# A minibinder against a putative pre-16S rRNA nuclease

The target is a putative bacterial pre-16S rRNA nuclease, possibly one domain of the full protein.

Target sequence: MGRSQSLIALDVGERRIGVAAADTGVRIAIPYDTIEVDGTEVQQVAEIVVREGAGVIVVGFPRNQQGEATAQSAYAEGFASKLEDIGKIVFQDESLTSVIAENRLKSRGKPYVKGDIDKEAAAIILQDYLEQHYAA

Starting binder, 73 residues: SREVRRLAEETLRRTIEIYAEAGIPEGALTRYERDQIEAGARFILKRPPKLAAEIVEEFLEAFEPLAIARANQ

The target site centres on a loop, Gly25 to Ile28, and its flanking strands, which carry Ala21 to Asp23 and Ile30 to Tyr32. Nearby target helices supply Glu52, Arg108 and Glu120. The binder meets this surface with helices 2 and 3 and the loop between them.

All structures and outcomes here are computed predictions, untested by experiment. Each mutant is made from, and compared with, the best design so far, called the incumbent.

## The central loop and its flanking strands

F59L, in binder helix 3, is predicted to impair binding. Phe59 rests against target Val26 and Ile30, and with leucine the binder has no reliable placement. A smaller aliphatic side chain may cover this hydrophobic patch less well. Phe59 stays.

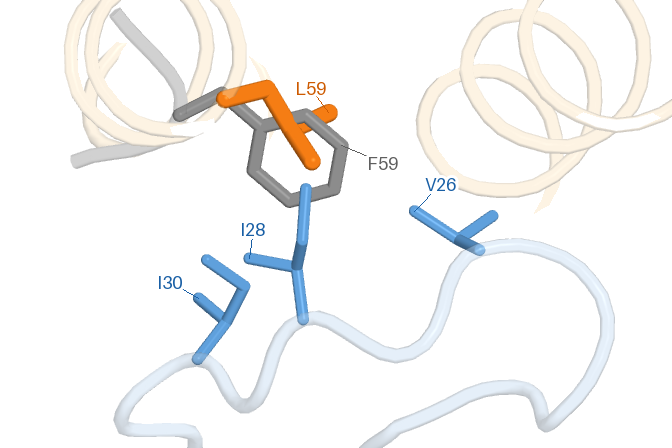
F59L near target Val26, Ile28 and Ile30, with the old side chain gray, the new one orange and target residues blue. Here and below, any dashes link polar atoms that lie close in one sampled model; the discussion ignores those that don't recur across predictions.

Carrying F43L and R47Y, the binder is expected to be far weaker than the incumbent. Phe43 in helix 2 lies over target Ala21, Ala22 and Asp23, while Arg47 in the binder loop forms a salt bridge with target Glu52. The mutant's pose is uncertain, and neither mutation can be blamed separately. Both are dropped.

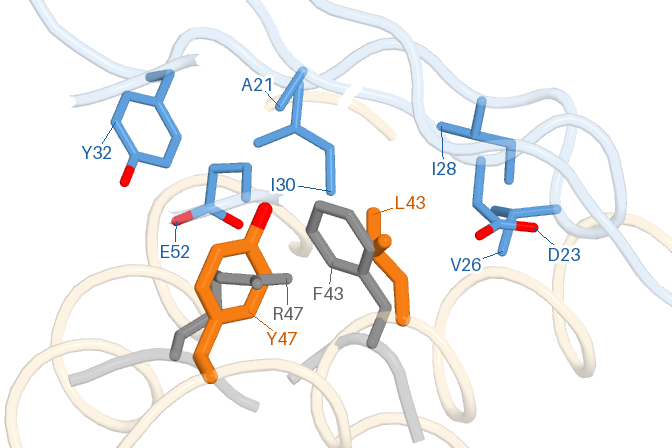
F43L and R47Y with target residues including Ala21, Asp23 and Glu52.

For L51R, the computed effect on binding is negative. Leu51 in helix 3 touches target Tyr32, and the arginine mutant cannot be placed with confidence. A charged group may suit that aromatic neighbour poorly, and leucine is retained.

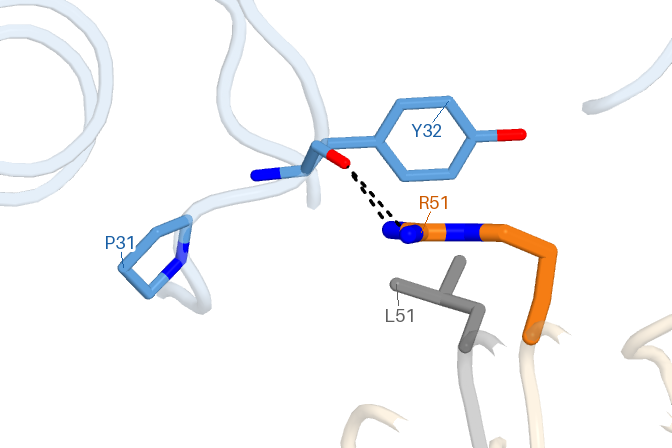
L51R beside target Pro31 and Tyr32.

## Helix 3 opposite target Arg108 and Glu120

E58K leaves predicted binding about where it is. Binder Glu58 touches target Pro31 and pairs with Arg108, but sits near the like charge of Glu120. Lysine contacts target Ile30 and Pro31 and lies near Arg108, perhaps trading one repulsion for another. The incumbent stands.

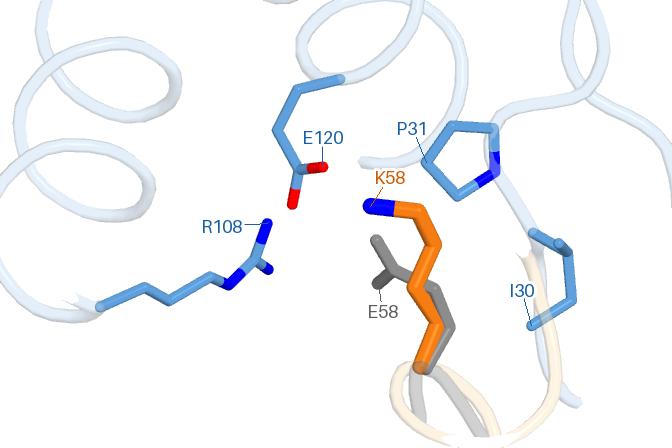
E58K among target Ile30, Pro31, Arg108 and Glu120.

With E61I, the binder is expected to bind much like the incumbent. A salt bridge to target Arg108 becomes a packing contact with the same residue, suggesting that either will serve. Glu61 stays.

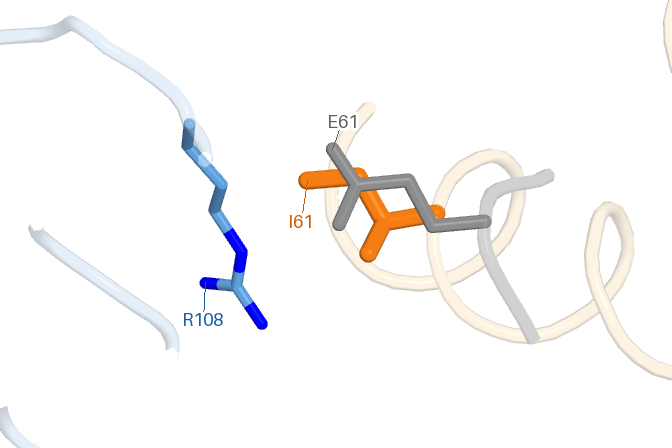
E61I next to target Arg108.

For E58R, the computed outcome is a large gain in binding. Arginine keeps the contact with target Pro31, turns the repulsion from Glu120 into a salt bridge, and lies against Arg108 despite their shared charge. Since lysine brings no gain, positive charge alone seems insufficient, and the broad, flat guanidinium group may fit better. This mutant becomes the incumbent.

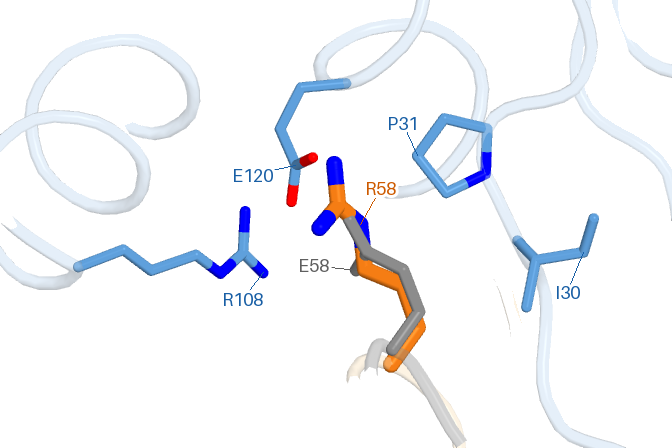
E58R among target Ile30, Pro31, Arg108 and Glu120.

I55V with R58Q lowers predicted binding. Valine still reaches target Ile30, as isoleucine does. Glutamine also touches Ile30, but gives up arginine's contacts with target Pro31, Arg108 and Glu120. That loss is a plausible cause, though the smaller valine may contribute. Neither is kept.

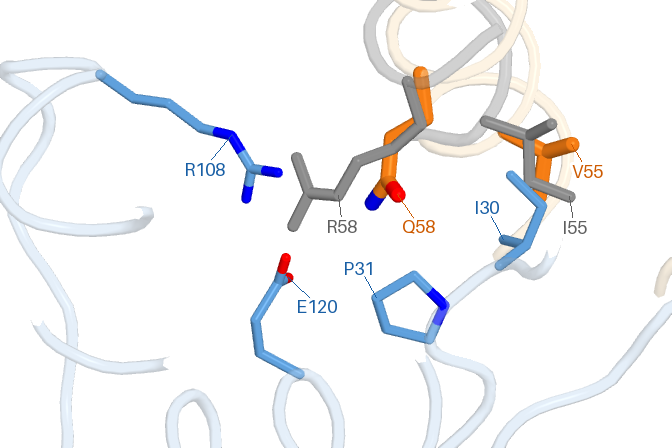
I55V and R58Q with target Ile30, Pro31, Arg108 and Glu120.

## Around target Val26 and Arg27

Carrying F43P and F59Y, the binder is modelled as far weaker. In the incumbent, Phe43 covers target Ala21 to Asp23 and Ile30, and Phe59 covers target Val26, Ile28 and Ile30. The mutant has no dependable pose and is discarded. Proline could distort helix 2, and tyrosine could bury a hydroxyl among hydrophobic groups.

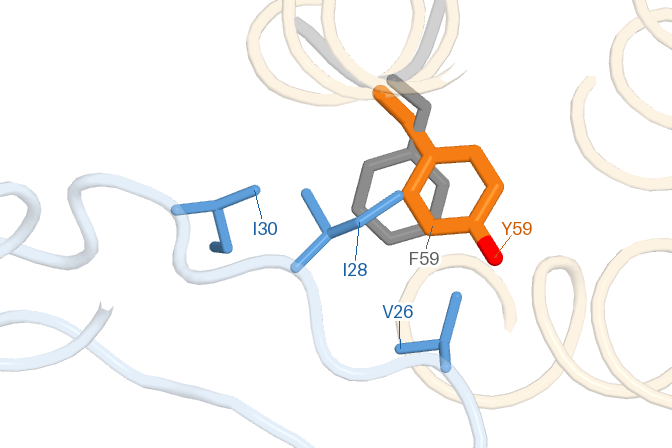
F59Y, laid onto the earlier design's pose, with target Val26, Ile28 and Ile30.

For Y32D, in binder helix 2, the computed effect on binding is strongly positive. The tyrosine lies against target Arg27 and hydrogen-bonds to it, whereas aspartate forms a salt bridge. A compact, oppositely charged partner appears to suit this arginine better. The new incumbent carries Y32D and E58R.

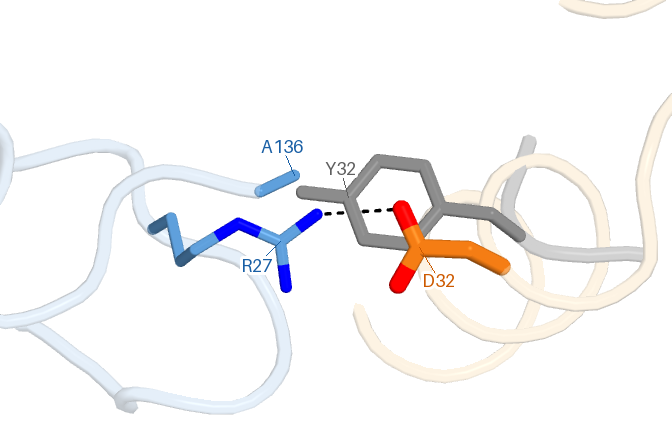
Y32D with target Arg27 and Ala136.

## Across the face of helices 2 and 3

R58M makes little difference to predicted binding. Methionine lies against target Ile30 and Pro31, giving up both the salt bridge to Glu120 and the like-charge contact with Arg108. These changes may offset each other, and the bridge looks dispensable. Arg58 remains.

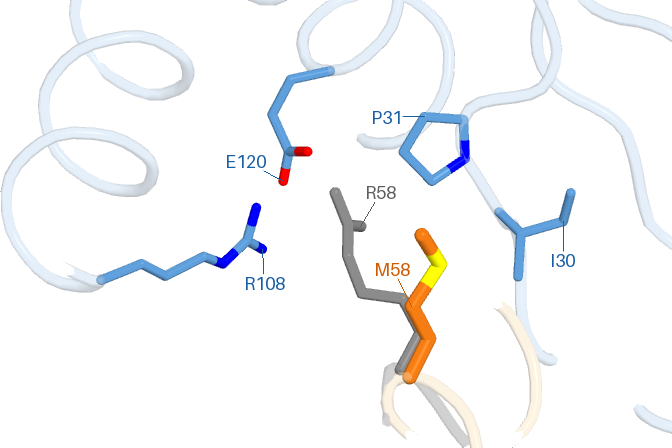
R58M among target Ile30, Pro31, Arg108 and Glu120.

With F63V, the binder is expected to be much weaker. Phe63 in helix 3 reaches target Ile28, while valine makes no consistent contact. Binder Phe59 also loses target Ile30, although binder Glu54 gains a salt bridge to target Lys119. The large ring, which is retained, may help seat this whole stretch of helix.

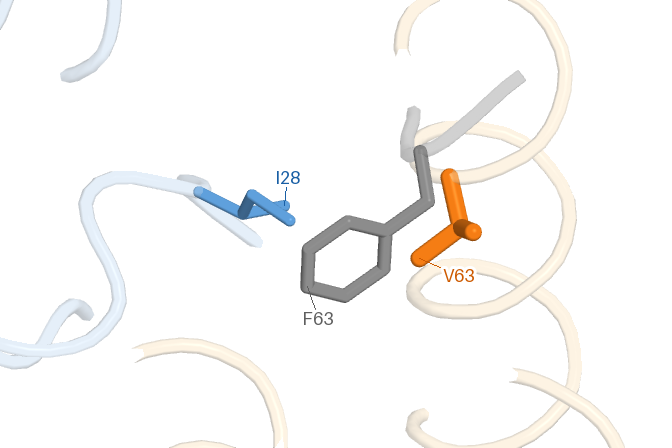
F63V beside target Ile28.

For F43L with R58A, the computed outcome is a large loss of binding. The pair removes the ring over target Ala22, Asp23 and Ile30 along with the arginine that reaches target Glu120, and no trustworthy pose emerges. Both mutants containing F43L fare badly, which implicates it without isolating it. The incumbent stands.

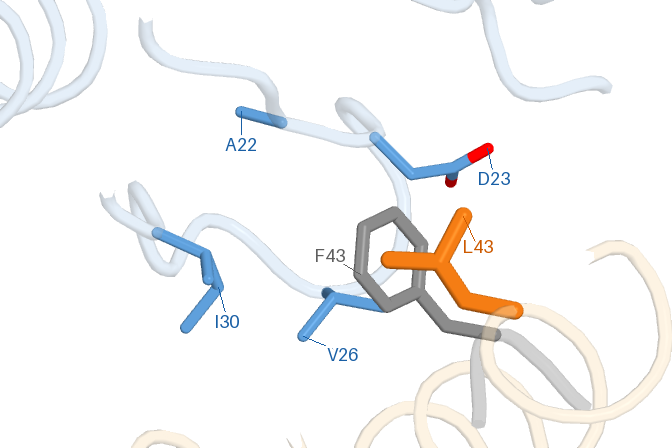
F43L with target Ala22, Asp23, Val26 and Ile30.

L51Y is predicted to weaken binding. Tyrosine keeps leucine's contact with target Tyr32 and adds a hydrogen bond to target Asp33, so the contacts do not explain the result. Leu51 stays.

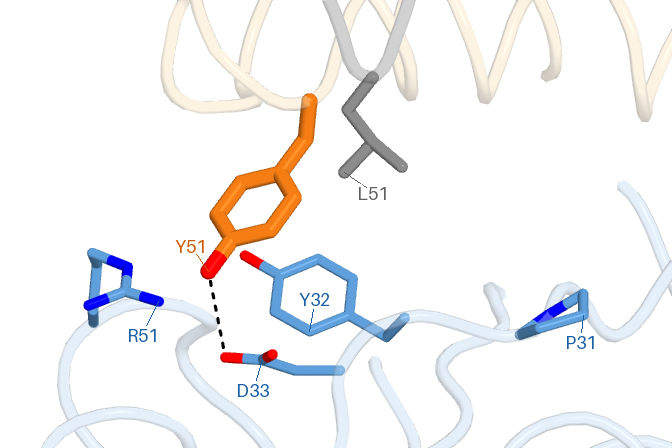
L51Y with target Pro31, Tyr32, Asp33 and Arg51.

## From the target loop to Glu120

Carrying Q36H and F59H, the binder is modelled as far weaker. In helix 2, His36 keeps glutamine's packing and backbone hydrogen bond with target Val26 and adds contact with Arg27. His59 touches only target Ile28, losing Val26 and Ile30. Among other shifts, the salt bridges from binder Asp32 to target Arg27 and from binder Glu57 to target Lys110 disappear. Either histidine could be responsible, and both are dropped.

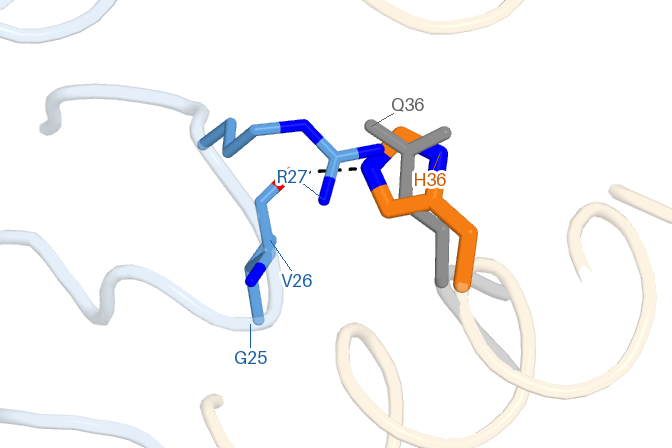
Q36H with target Gly25, Val26 and Arg27.

For F59M, the computed effect on binding is negative. Methionine keeps target Ile28 and Ile30 but misses Val26. Together with the leucine result, this suggests that hydrophobicity is not enough and that the ring's breadth matters. Phe59 remains.

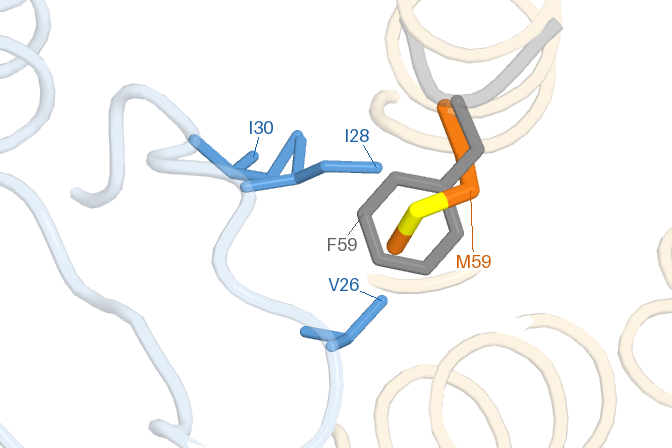
F59M with target Val26, Ile28 and Ile30.

R58K with F59Q sharply reduces predicted binding. Lysine touches target Ile30 and Pro31 without bridging to Glu120, glutamine finds no steady partner, and binder Glu57 loses target Lys110. Uncovering the hydrophobic patch probably hurts, but lysine may share the blame. Neither is kept.

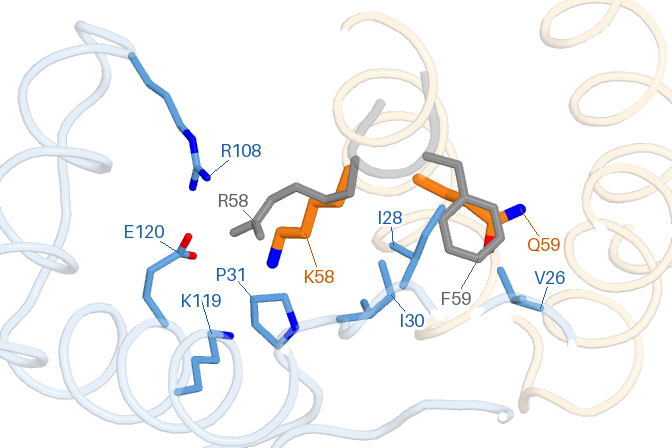
R58K and F59Q with target residues including Val26, Ile28, Ile30, Arg108 and Glu120.

With R58Y, the binder is expected to bind about as well as the incumbent. Tyrosine lies against target Ile30, Pro31, Arg108 and Glu120, and a hydrogen bond to Glu120 replaces the salt bridge. Binder Glu57 again loses target Lys110. Wider packing may make up for the missing charge pairs. Arg58 stays.

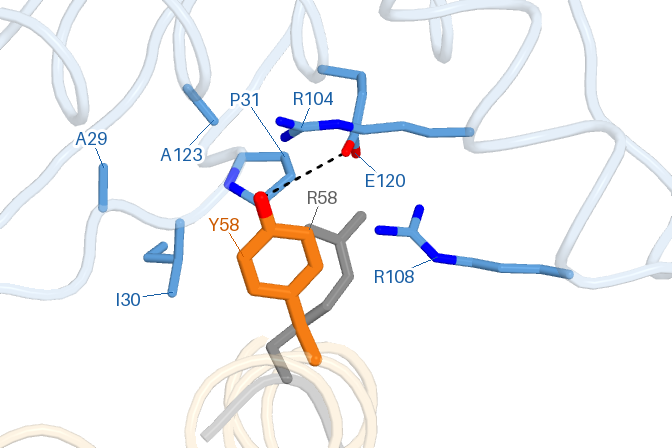
R58Y with target residues including Ile30, Pro31, Arg108 and Glu120.

## The target loop backbone and Glu52

For Q36R with R47H, the computed effect on binding is positive. Arg36 extends glutamine's packing and backbone hydrogen bonding from target Val26 to include Arg27, despite the like charge. His47 replaces the salt bridge to target Glu52 with a hydrogen bond and packing. Binder Glu57 gains a bridge to target Arg108, and target Ile30 gains contact with binder Arg58 while losing Phe43. The added backbone bonding may help, but neither mutation is tested alone. Both enter the incumbent.

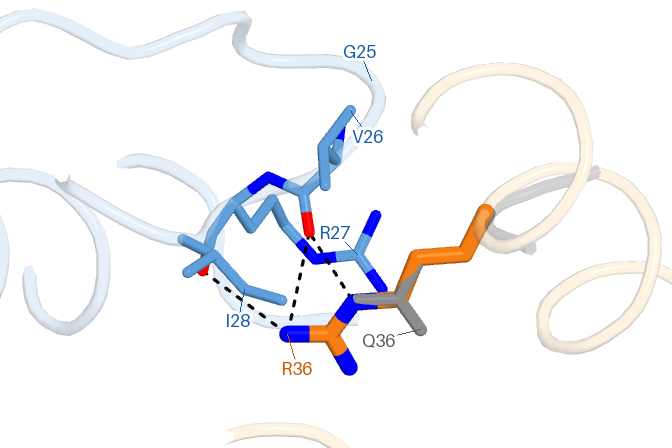
Q36R with target Gly25, Val26, Arg27 and Ile28.

R36Y with A39V greatly impairs predicted binding. Tyrosine holds on to target Val26 but loses Arg27. In helix 2, Ala39 only grazes target Asp23, Gly25 and Val26, whereas valine sits against the latter two. Binder Asp32 loses its bridge to target Arg27, and binder Arg58 stops packing against target Arg108. Extra bulk near the loop, from either mutation, may shift the binder. Both are rejected.

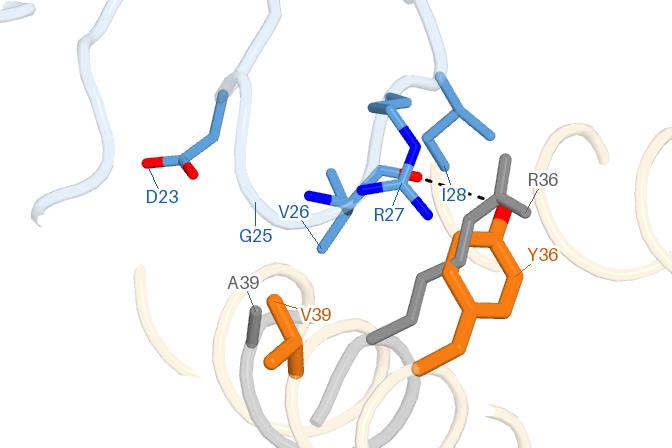
R36Y and A39V with target Asp23 and Gly25 to Ile28.

## The whole interface

The best design carries Y32D, Q36R, R47H and E58R. It is predicted to bind far better than the starting binder, with a confidently modelled interface.

Final binder: SREVRRLAEETLRRTIEIYAEAGIPEGALTRDERDRIEAGARFILKHPPKLAAEIVERFLEAFEPLAIARANQ

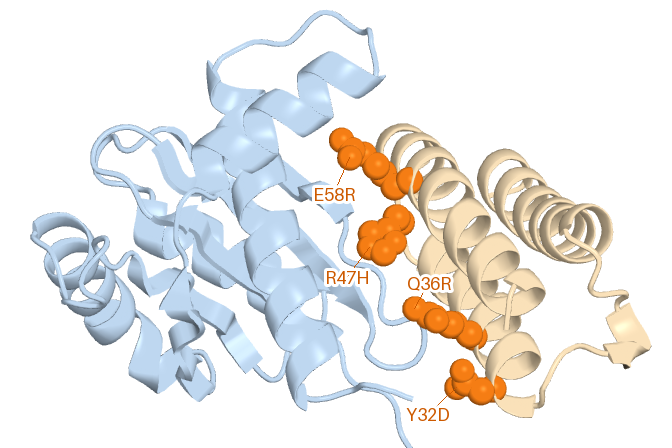
The final complex, with the target pale blue, the binder pale orange and side chains that differ from the start as orange spheres.

The predictions favor an aromatic centre, with binder Phe59 across target Val26, Ile28 and Ile30, and binder Phe63 on target Ile28. Binder Phe43, over target Ala22 and Asp23, also seems worth keeping, though it is changed only in double mutants. At binder position 51, leucine is preferred to arginine or tyrosine.

Around that centre, they favor aspartate at binder position 32, facing target Arg27, and a large side chain at 58 that packs by target Pro31. Arginine gives the gain there, and methionine and tyrosine roughly match it, while lysine does no better than glutamate. Binder Arg36 and His47 are favored as a pair, and position 61 accepts glutamate or isoleucine.

The predictions argue against smaller or more polar replacements for the central phenylalanines, and against combining tyrosine at binder position 36 with valine at 39. A new hydrogen bond or salt bridge is not by itself a sign of better modelled binding.